# Fitting a nanobody to the LytTR domain of NatR

The starting design is a 119-residue nanobody that sits across helices and strands of the LytTR-type domain of NatR, a transcriptional regulator from Bacillus subtilis.

Target sequence: ILIKQKSEMHVLQKKDIIFAERTGRSTTIVTTAEEVQTYQTLNDIKGDLPEKDFLRSHRSFIINIHYIKHFSAYTKHSFTVSFEGTSKKAMITKQQLDYFQNYYF

Starting binder: DVQLVESGGGLVQAGGSLRLSCAASGFTFEAFFEYWGRQAPGKGREWVSGIIHISDSIAYAKSVKGRFTISRDNAKNTLYLQMNNLKPEDTALYYCARADGRNIRLKYWGQGTQVTVSS

A model of the two together, with the target as the first chain:
């Protein structure tokens, strides 16, 4: 996958992407080796990722289901996501967590 | 050490009821997800109903919603499936499974209990 940065492009292997987070006008892609920032939106990035491997877990997150280690309660309607390969966390809504059962059966 | 044991299967006429049990033993960690699946002869495995513990969510497959009820007795560490208004298409080997709460990539299955529904 090609990630656009201001005047250059960054090549990331899809299998190495753990999650992506949108913060304001910036998207951070967390991989097994590095973090990459881009102006591309989560919708832009999701379009380049295999649907079978990546879930739009929250309005601010896309997660790779193959790196999920466990979930923890955060609010009544949301949960943190912990991963293999990074200490950083993402979020998943209760609705998306219920849908996630289809990936794990 | 770890074990899931299903019981309560059998032969029943259409319209009848059965209650399945799944006794868990030897697990040292809480489950994230506990569920019932089934497998009919010559077909793939089908998810039937599950409980996600951290959200207290219960869900059912469309084909069984309104007829089956999943429940748990925490004191007995036992998962149940109450099956009412059984149909011949419910005939399958029913098994329970769980995903570990500390690492959901660790999954465990029982050997299953046969449910046969005659017309």
């Amino acid at each position: 996958i090609l990630i656009k940065q201001k005047s250059e492009m960054h090549v990331l292997q899809k299998k190495d992407i753990i999650f992506a987070e949108r913060t304001g006008r910036s998207t951070t892609i967390v991989t097994t080796a590095e973090e990459v920032q881009t102006y591309q939106t989560l919708n832009d990035i999701k379009g380049d990722l295999p649907e079978k491997d990546f879930l739009r877990s929250h309005r601010s997150f896309i997660i790779n289901i193959h790196y999920i280690k466990h979930f923890s309660a955060y609010t009544k309607h949301s949960f943190t996501v912990s991963f293999e390969g990074t200490s950083k966390k993402a979020m998943i809504t209760k609705q998306q967590l219920d849908y996630f059962q289809n990936y794990y059966f | 050490d770890v074990q899931l044991v299903e019981s309560g299967g059998g032969l029943v006429q259409a319209g009848g009821s059965l209650r399945l049990s799944c006794a868990a033993s030897g697990f040292t960690f809480e489950a994230f997800f506990e569920y019932w699946g089934r497998q009919a002869p010559g077909k793939g495995r089908e998810w039937v109903s599950g409980i996600i513990h951290i959200s207290d969510s219960i869900a059912y497959a469309k084909s069984v919603k309104g007829r089956f009820t999943i429940s748990r007795d925490n004191a007995k560490n036992t998962l149940y499936l109450q099956m009412n208004n059984l149909k011949p298409e419910d005939t399958a080997l029913y098994y329970c499974a769980r995903a570990d709460g500390r690492n959901i990539r660790l999954k465990y299955w029982g050997q299953g209990t046969q449910v046969t529904v005659s017309s």

All structures and outcomes here are computed predictions, not measurements. Numbering runs sequentially along each chain and follows no antibody scheme.

In the binder's CDR1, Phe32, Phe33 and Tyr35 rest on target Phe71, Gln101 and Phe105 respectively, and framework Arg45 and Trp47 also meet that Phe105. In CDR2, Ile52 and Ile54 cover target Leu97, Gln101, Phe71 and Phe79, while Ser57 hydrogen-bonds to target Lys94 and Asp98. In CDR3, Ile104 lies against target Ile68, Phe100 and Tyr104 and pairs its backbone with that of target Lys69.

Each mutant is made from the running best binder, initially this design, and compared with it.

## CDR2 and the target's aromatic surface

With methionine in place of Ser55, binding would probably be about the same. Serine touches target Phe79, and the longer methionine also reaches target Lys94, Leu97 and Asp98. Other contacts shift, with binder Ile52 leaving target Leu97, so gains and losses may cancel. The starting design stays.

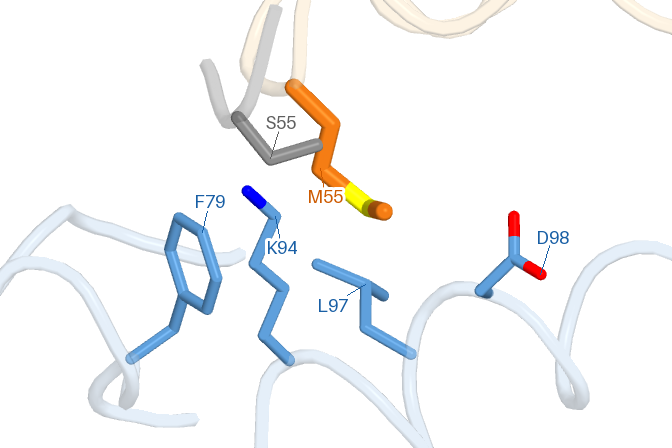
Methionine (orange) in place of Ser55 (gray), with target Phe79, Lys94, Leu97 and Asp98 in blue. The close-ups each come from a single predicted structure, whose polar contacts are dashed; the text follows the consensus of the predictions, so the two can differ.

Asparagine in place of Ile52, together with leucine in place of Ile54, is predicted to make the binder hold its target far worse. The isoleucines cover a largely hydrophobic patch, but the mutant cannot be placed reliably, so contacts neither explain the drop nor assign it to one replacement. The pair is set aside.

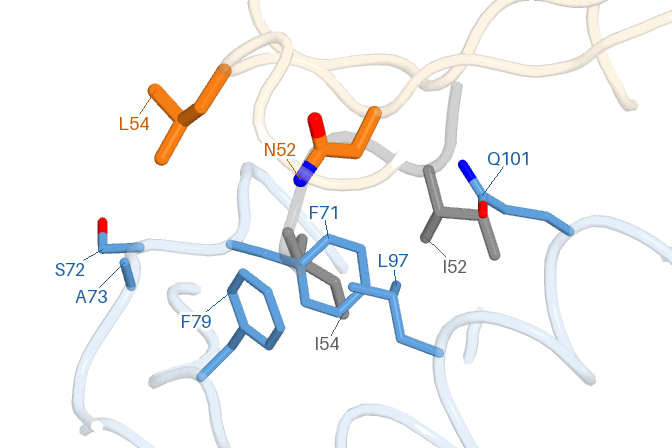
Asparagine and leucine in place of Ile52 and Ile54, with the old binder overlaid on the new pose, near target Phe71, Phe79, Leu97 and Gln101.

For leucine in place of Ile54 with valine in place of Ala99, the computed verdict is improved binding. Leucine keeps target Phe71 and Phe79 and adds Ser72. Valine reaches target Tyr104, where alanine has no steady contact. Both plausibly improve nonpolar packing, though neither can take the credit alone. This mutant becomes the running best.

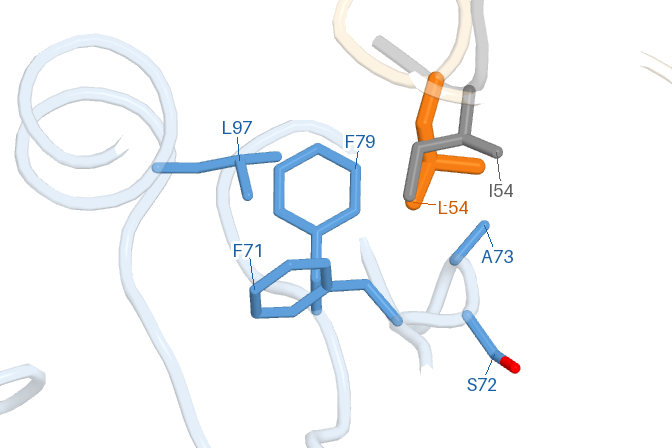
Leucine in place of Ile54, beside target Phe71, Ser72, Phe79 and Leu97.

The binder with tyrosine in place of Ser55 is predicted to underperform the running best. Serine now touches target Lys94 and hydrogen-bonds to Asp98. Tyrosine keeps these partners and adds target Phe79 and Leu97, but binder Phe32, Phe33 and Ile52 each lose some packing. The rigid ring may gain its contacts at its neighbours' expense. Serine stays.

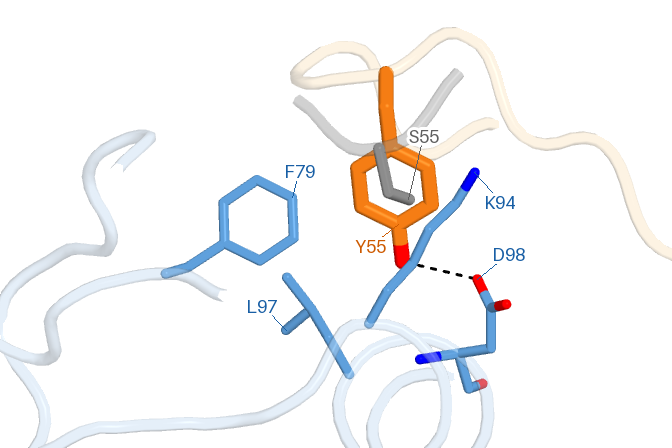
Tyrosine in place of Ser55, beside target Phe79, Lys94, Leu97 and Asp98.

## The hydrophobic contacts of CDR2 and CDR3

With threonine in place of Ile58 and leucine in place of Ile104, the interface is expected to become far weaker. Binder Ile58 has no steady target contact, whereas Ile104 nestles among target Ile68, Phe71 and Phe100 and makes backbone hydrogen bonds. The mutant's position is uncertain. Altered branching may unseat this anchor, though position 58 could also be responsible. Both isoleucines stay.

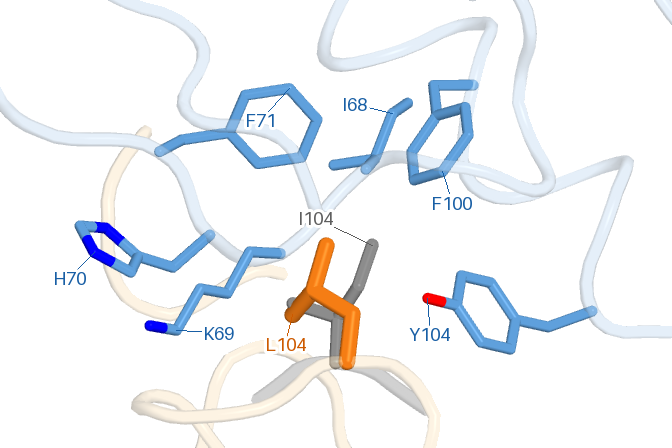
Leucine in place of Ile104, among target Ile68, Lys69, Phe71, Phe100 and Tyr104.

If phenylalanine stood in place of Leu54, binding would probably be severely compromised. The ring still meets target Phe71 and Phe79 but loses Ser72, and CDR1 contacts rearrange, with binder Phe32 leaving target Phe100. Hydrophobicity alone seems insufficient: a broad, flat ring may fit less well than leucine, which is retained.

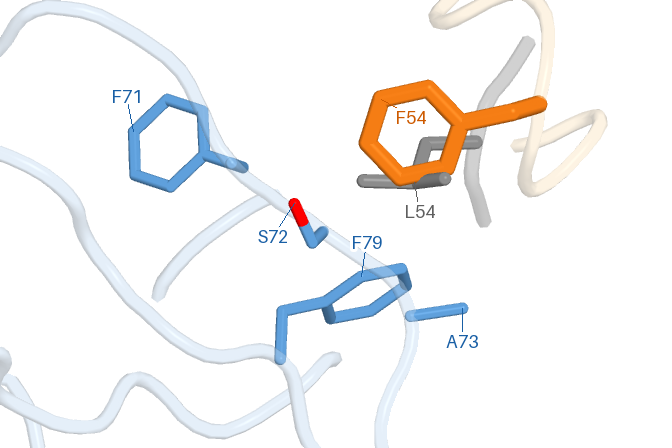
Phenylalanine in place of Leu54, beside target Phe71, Ser72, Ala73 and Phe79.

Phenylalanine in place of Val99 makes predicted binding far worse. Valine leans on target Tyr104, and although aromatic rings can stack, no trustworthy arrangement emerges for this mutant. The space may admit only a compact side chain. Valine is kept.

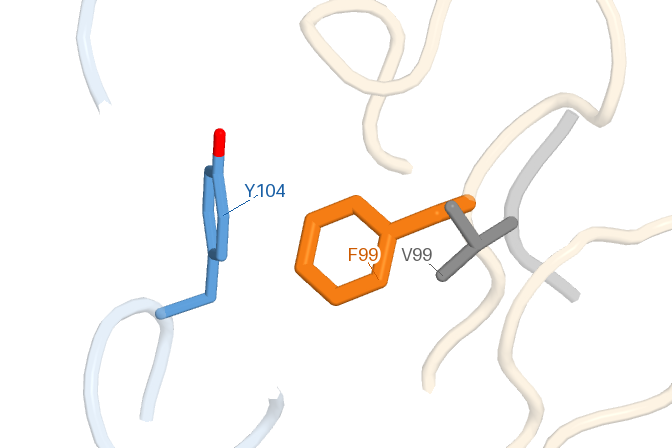
Phenylalanine in place of Val99, next to target Tyr104.

## Loop contacts along the strands and helices

The modelled verdict on glutamine in place of Asn103 is worsened binding. Asparagine grazes target Lys69, His70 and Glu84, and glutamine only Lys69 and Glu84. Binder Arg105 also loses its hydrogen bond to the backbone of target His66. These small changes do not clearly explain the result. Asparagine remains.

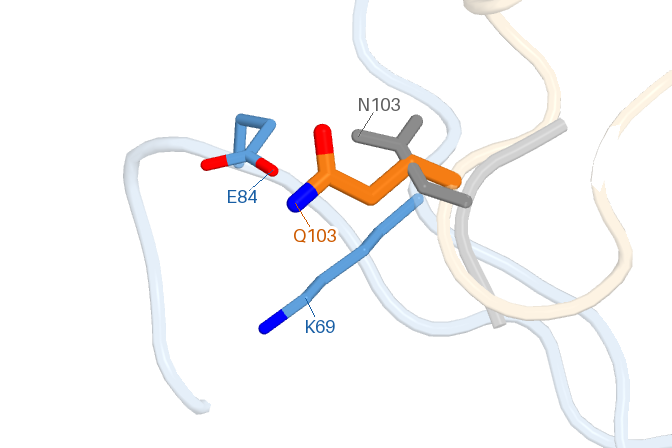
Glutamine in place of Asn103, near target Lys69 and Glu84.

The binder with leucine in place of Phe33 and serine in place of Arg102 roughly matches the running best in predicted binding. Leucine keeps target Gln101 and Tyr104 but gives up Phe105, while serine, like arginine, only brushes target Lys69 and His70. New hydrogen bonds from binder Tyr35 and Asn103 may offset the losses, which include the bond from binder Arg105. Neither replacement is carried forward.

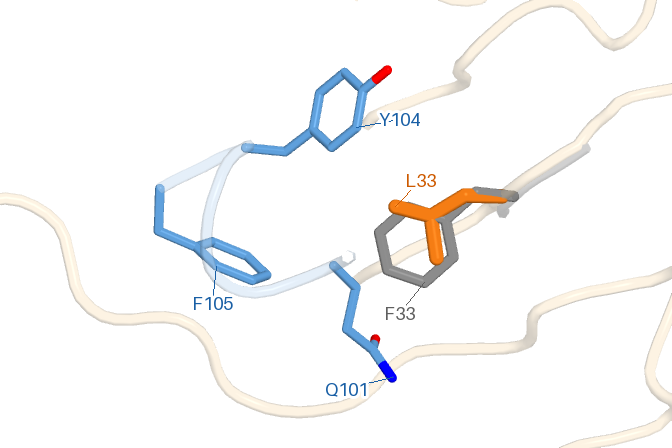
Leucine in place of Phe33, beside target Gln101, Tyr104 and Phe105.

With glutamine in place of Leu54 and tryptophan in place of Ser57, the modelled interface becomes far weaker. No dependable pose is found. Glutamine brings a polar amide where leucine meets target Phe71 and Phe79, and tryptophan removes the small serine that bonds to target Lys94 and Asp98. Either could be costly, and both are dropped.

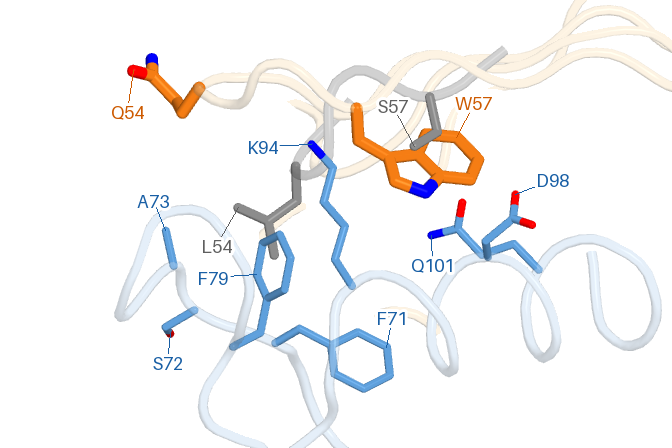
Glutamine and tryptophan in place of Leu54 and Ser57, near target Phe71, Phe79, Lys94 and Asp98.

If leucine stood in place of Arg105, binding would probably be little changed. Arginine's hydrogen bond to the backbone of target His66 gives way to glancing contact with target His66 and Ile68, while binder Lys107 gains packing against target Tyr104. That hydrogen bond therefore appears dispensable. The running best stands.

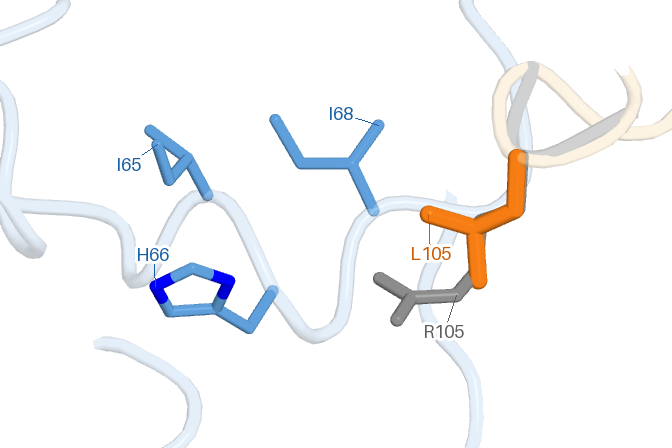
Leucine in place of Arg105, near target Ile65, His66 and Ile68.

## The CDR2 turn

Glycine in place of both His53 and Ser55 is predicted to make binding far worse. Histidine has no steady target contact, while serine engages target Lys94 and Asp98. The mutant has no well-defined placement. Glycines free the backbone and may loosen the turn, besides removing serine's hydroxyl. The mutant is discarded.

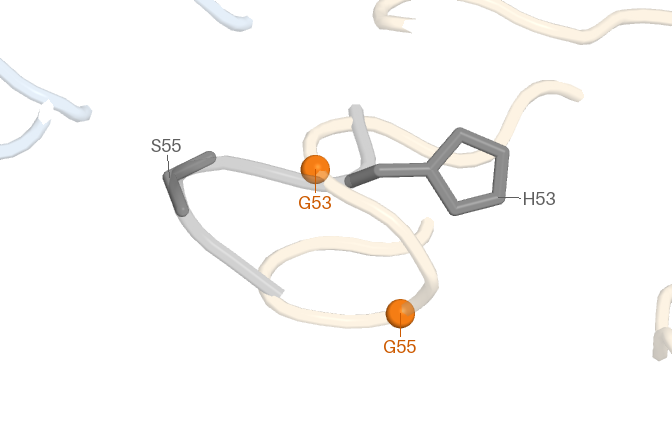
Glycines in place of His53 and Ser55, with the old binder overlaid on the new pose and no target residue near enough to draw.

For glutamate in place of Ser55, the computed verdict is greatly worsened binding. Serine hydrogen-bonds to target Asp98, and glutamate would bring a negative charge toward that carboxylate. Repulsion is a reasonable inference, although the mutant's pose is too uncertain to show it. Serine stays.

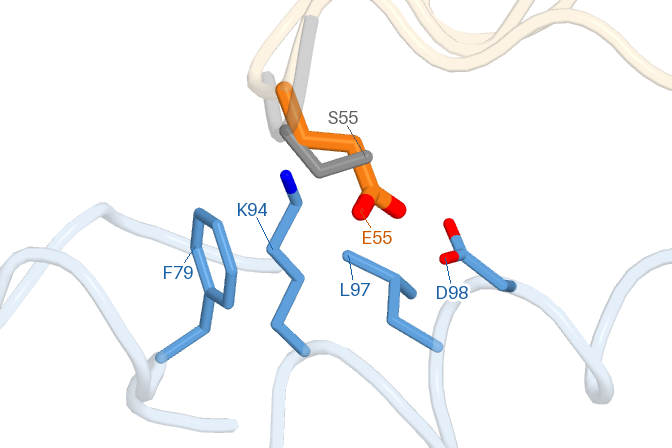
Glutamate in place of Ser55, beside target Phe79, Lys94, Leu97 and Asp98.

The binder with glutamate in place of Leu54 and histidine in place of Gly101 is expected to fall far below the running best. It finds no convincing seat. Burying a charge where leucine meets target Phe71 and Phe79 is probably expensive, but histidine could also disturb CDR3, where glycine skims target His70. Neither is kept.

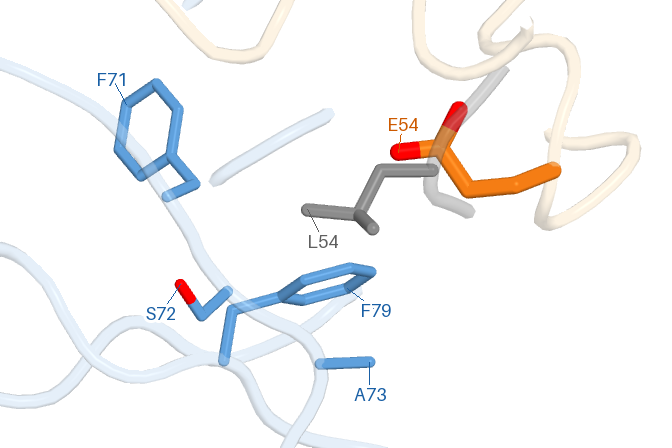
Glutamate in place of Leu54, beside target Phe71, Ser72, Ala73 and Phe79.

## Around the target helix from Lys94 to Tyr104

With asparagine in place of Ile52 and arginine in place of Lys107, the interface is predicted to become stronger. Asparagine trades packing against target Leu97, Asp98 and Gln101 for a hydrogen bond to that glutamine. Arginine keeps lysine's bond to the backbone of target Tyr104 and also lies against that residue. Either may help, and both enter the running best.

Notice that binder Asn52 and Leu54, a poor pair in the starting design, now coexist alongside Val99 and Arg107. Their effect seems to depend on the surrounding sequence.

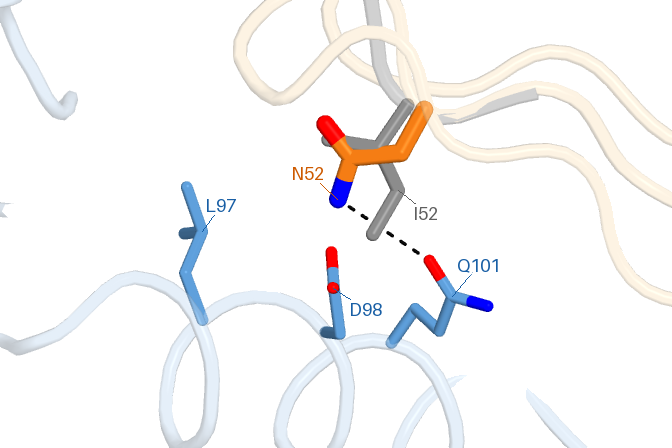
Asparagine in place of Ile52, beside target Leu97, Asp98 and Gln101.

With glycine in place of Asp56 and serine in place of Gly101, binding would probably be essentially untouched. Binder position 56 has no steady target contact in either form, and position 101 still just grazes target His70. Both appear peripheral, and the running best is unchanged.

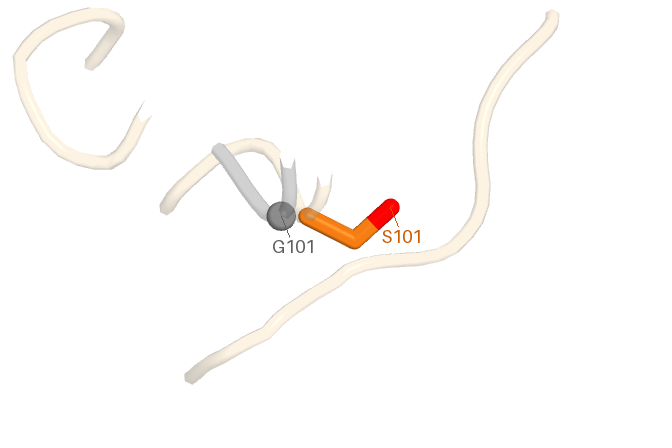
Serine in place of Gly101, with no target residue near enough to draw.

Tryptophan in place of Asn52, with phenylalanine in place of Arg107, makes modelled binding far worse. Tryptophan rests on target Gln101 and Phe105, and phenylalanine on target Tyr104, but both positions lose their hydrogen bonds. Binder Phe32 and Phe33 also shed contacts, suggesting that the added bulk displaces CDR1. Asparagine and arginine remain.

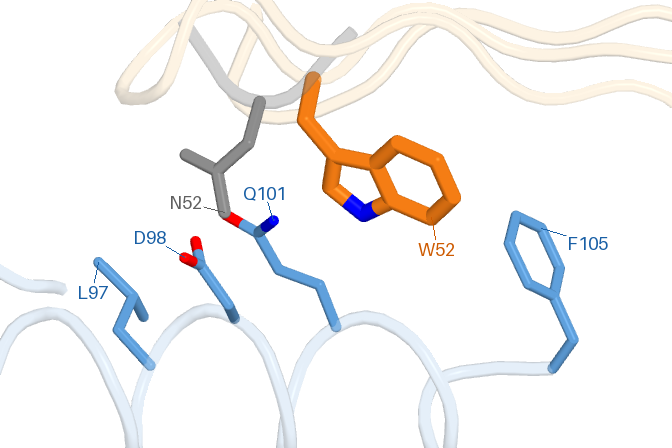
Tryptophan in place of Asn52, beside target Leu97, Asp98, Gln101 and Phe105.

The predicted verdict on threonine in place of Ser55 is improved binding. Threonine preserves the hydrogen bond to target Asp98 and extends packing from Lys94 to target Phe79, Leu97 and Asp98. Binder Asn52 gains a bond to the backbone of target Leu97, while binder Leu54 leaves target Phe79. The extra methyl group plausibly fills space without sacrificing the hydroxyl. Threonine is carried forward.

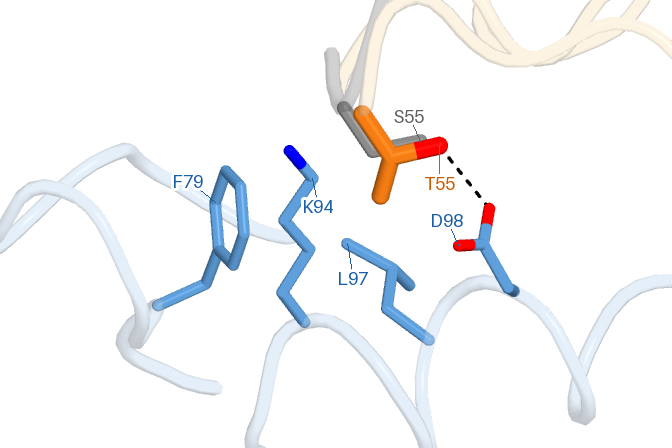
Threonine in place of Ser55, beside target Phe79, Lys94, Leu97 and Asp98.

## The whole interface

The overall best design differs from the start by Asn52, Leu54, Thr55, Val99 and Arg107. Its predicted binding is far better, though confidence in the modelled interface is only moderate.

Final binder: DVQLVESGGGLVQAGGSLRLSCAASGFTFEAFFEYWGRQAPGKGREWVSGINHLTDSIAYAKSVKGRFTISRDNAKNTLYLQMNNLKPEDTALYYCARVDGRNIRLRYWGQGTQVTVSS

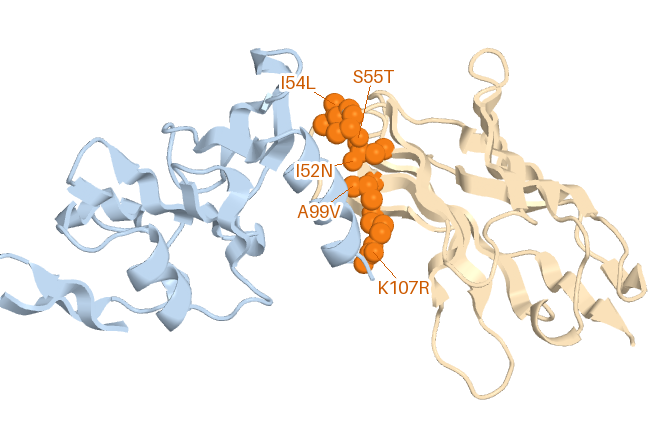
The final complex, with the target pale blue, the binder pale orange and side chains that differ from the start as orange spheres.

The predictions favor a binder that covers this target's aromatic surface with well-fitted nonpolar side chains. Binder Phe32 and Ile104 share target Phe71 and Phe100, and Ile104 also pairs with the backbone of target Lys69. Binder Phe33, Tyr35 and Trp47 surround target Phe105. These roles rest mainly on modelled contacts, since none of these residues is replaced alone. Single replacements do show a predicted preference for leucine at binder position 54 and valine at 99 over phenylalanine.

Along the target helix, the predictions favor hydrogen-bonding partners: threonine at binder position 55 and serine at 57 for target Asp98 and, as a jointly introduced pair, asparagine at 52 for target Gln101 and arginine at 107 for target Tyr104. They disfavor tyrosine or glutamate at binder position 55 and glutamine at 103. Paired replacements also caution, less directly, against polar side chains at 54, glycines at 53 and 55, and large rings at 52, 57 or 107. Added contacts appear most useful when they come from small changes that leave the neighbouring loops seated.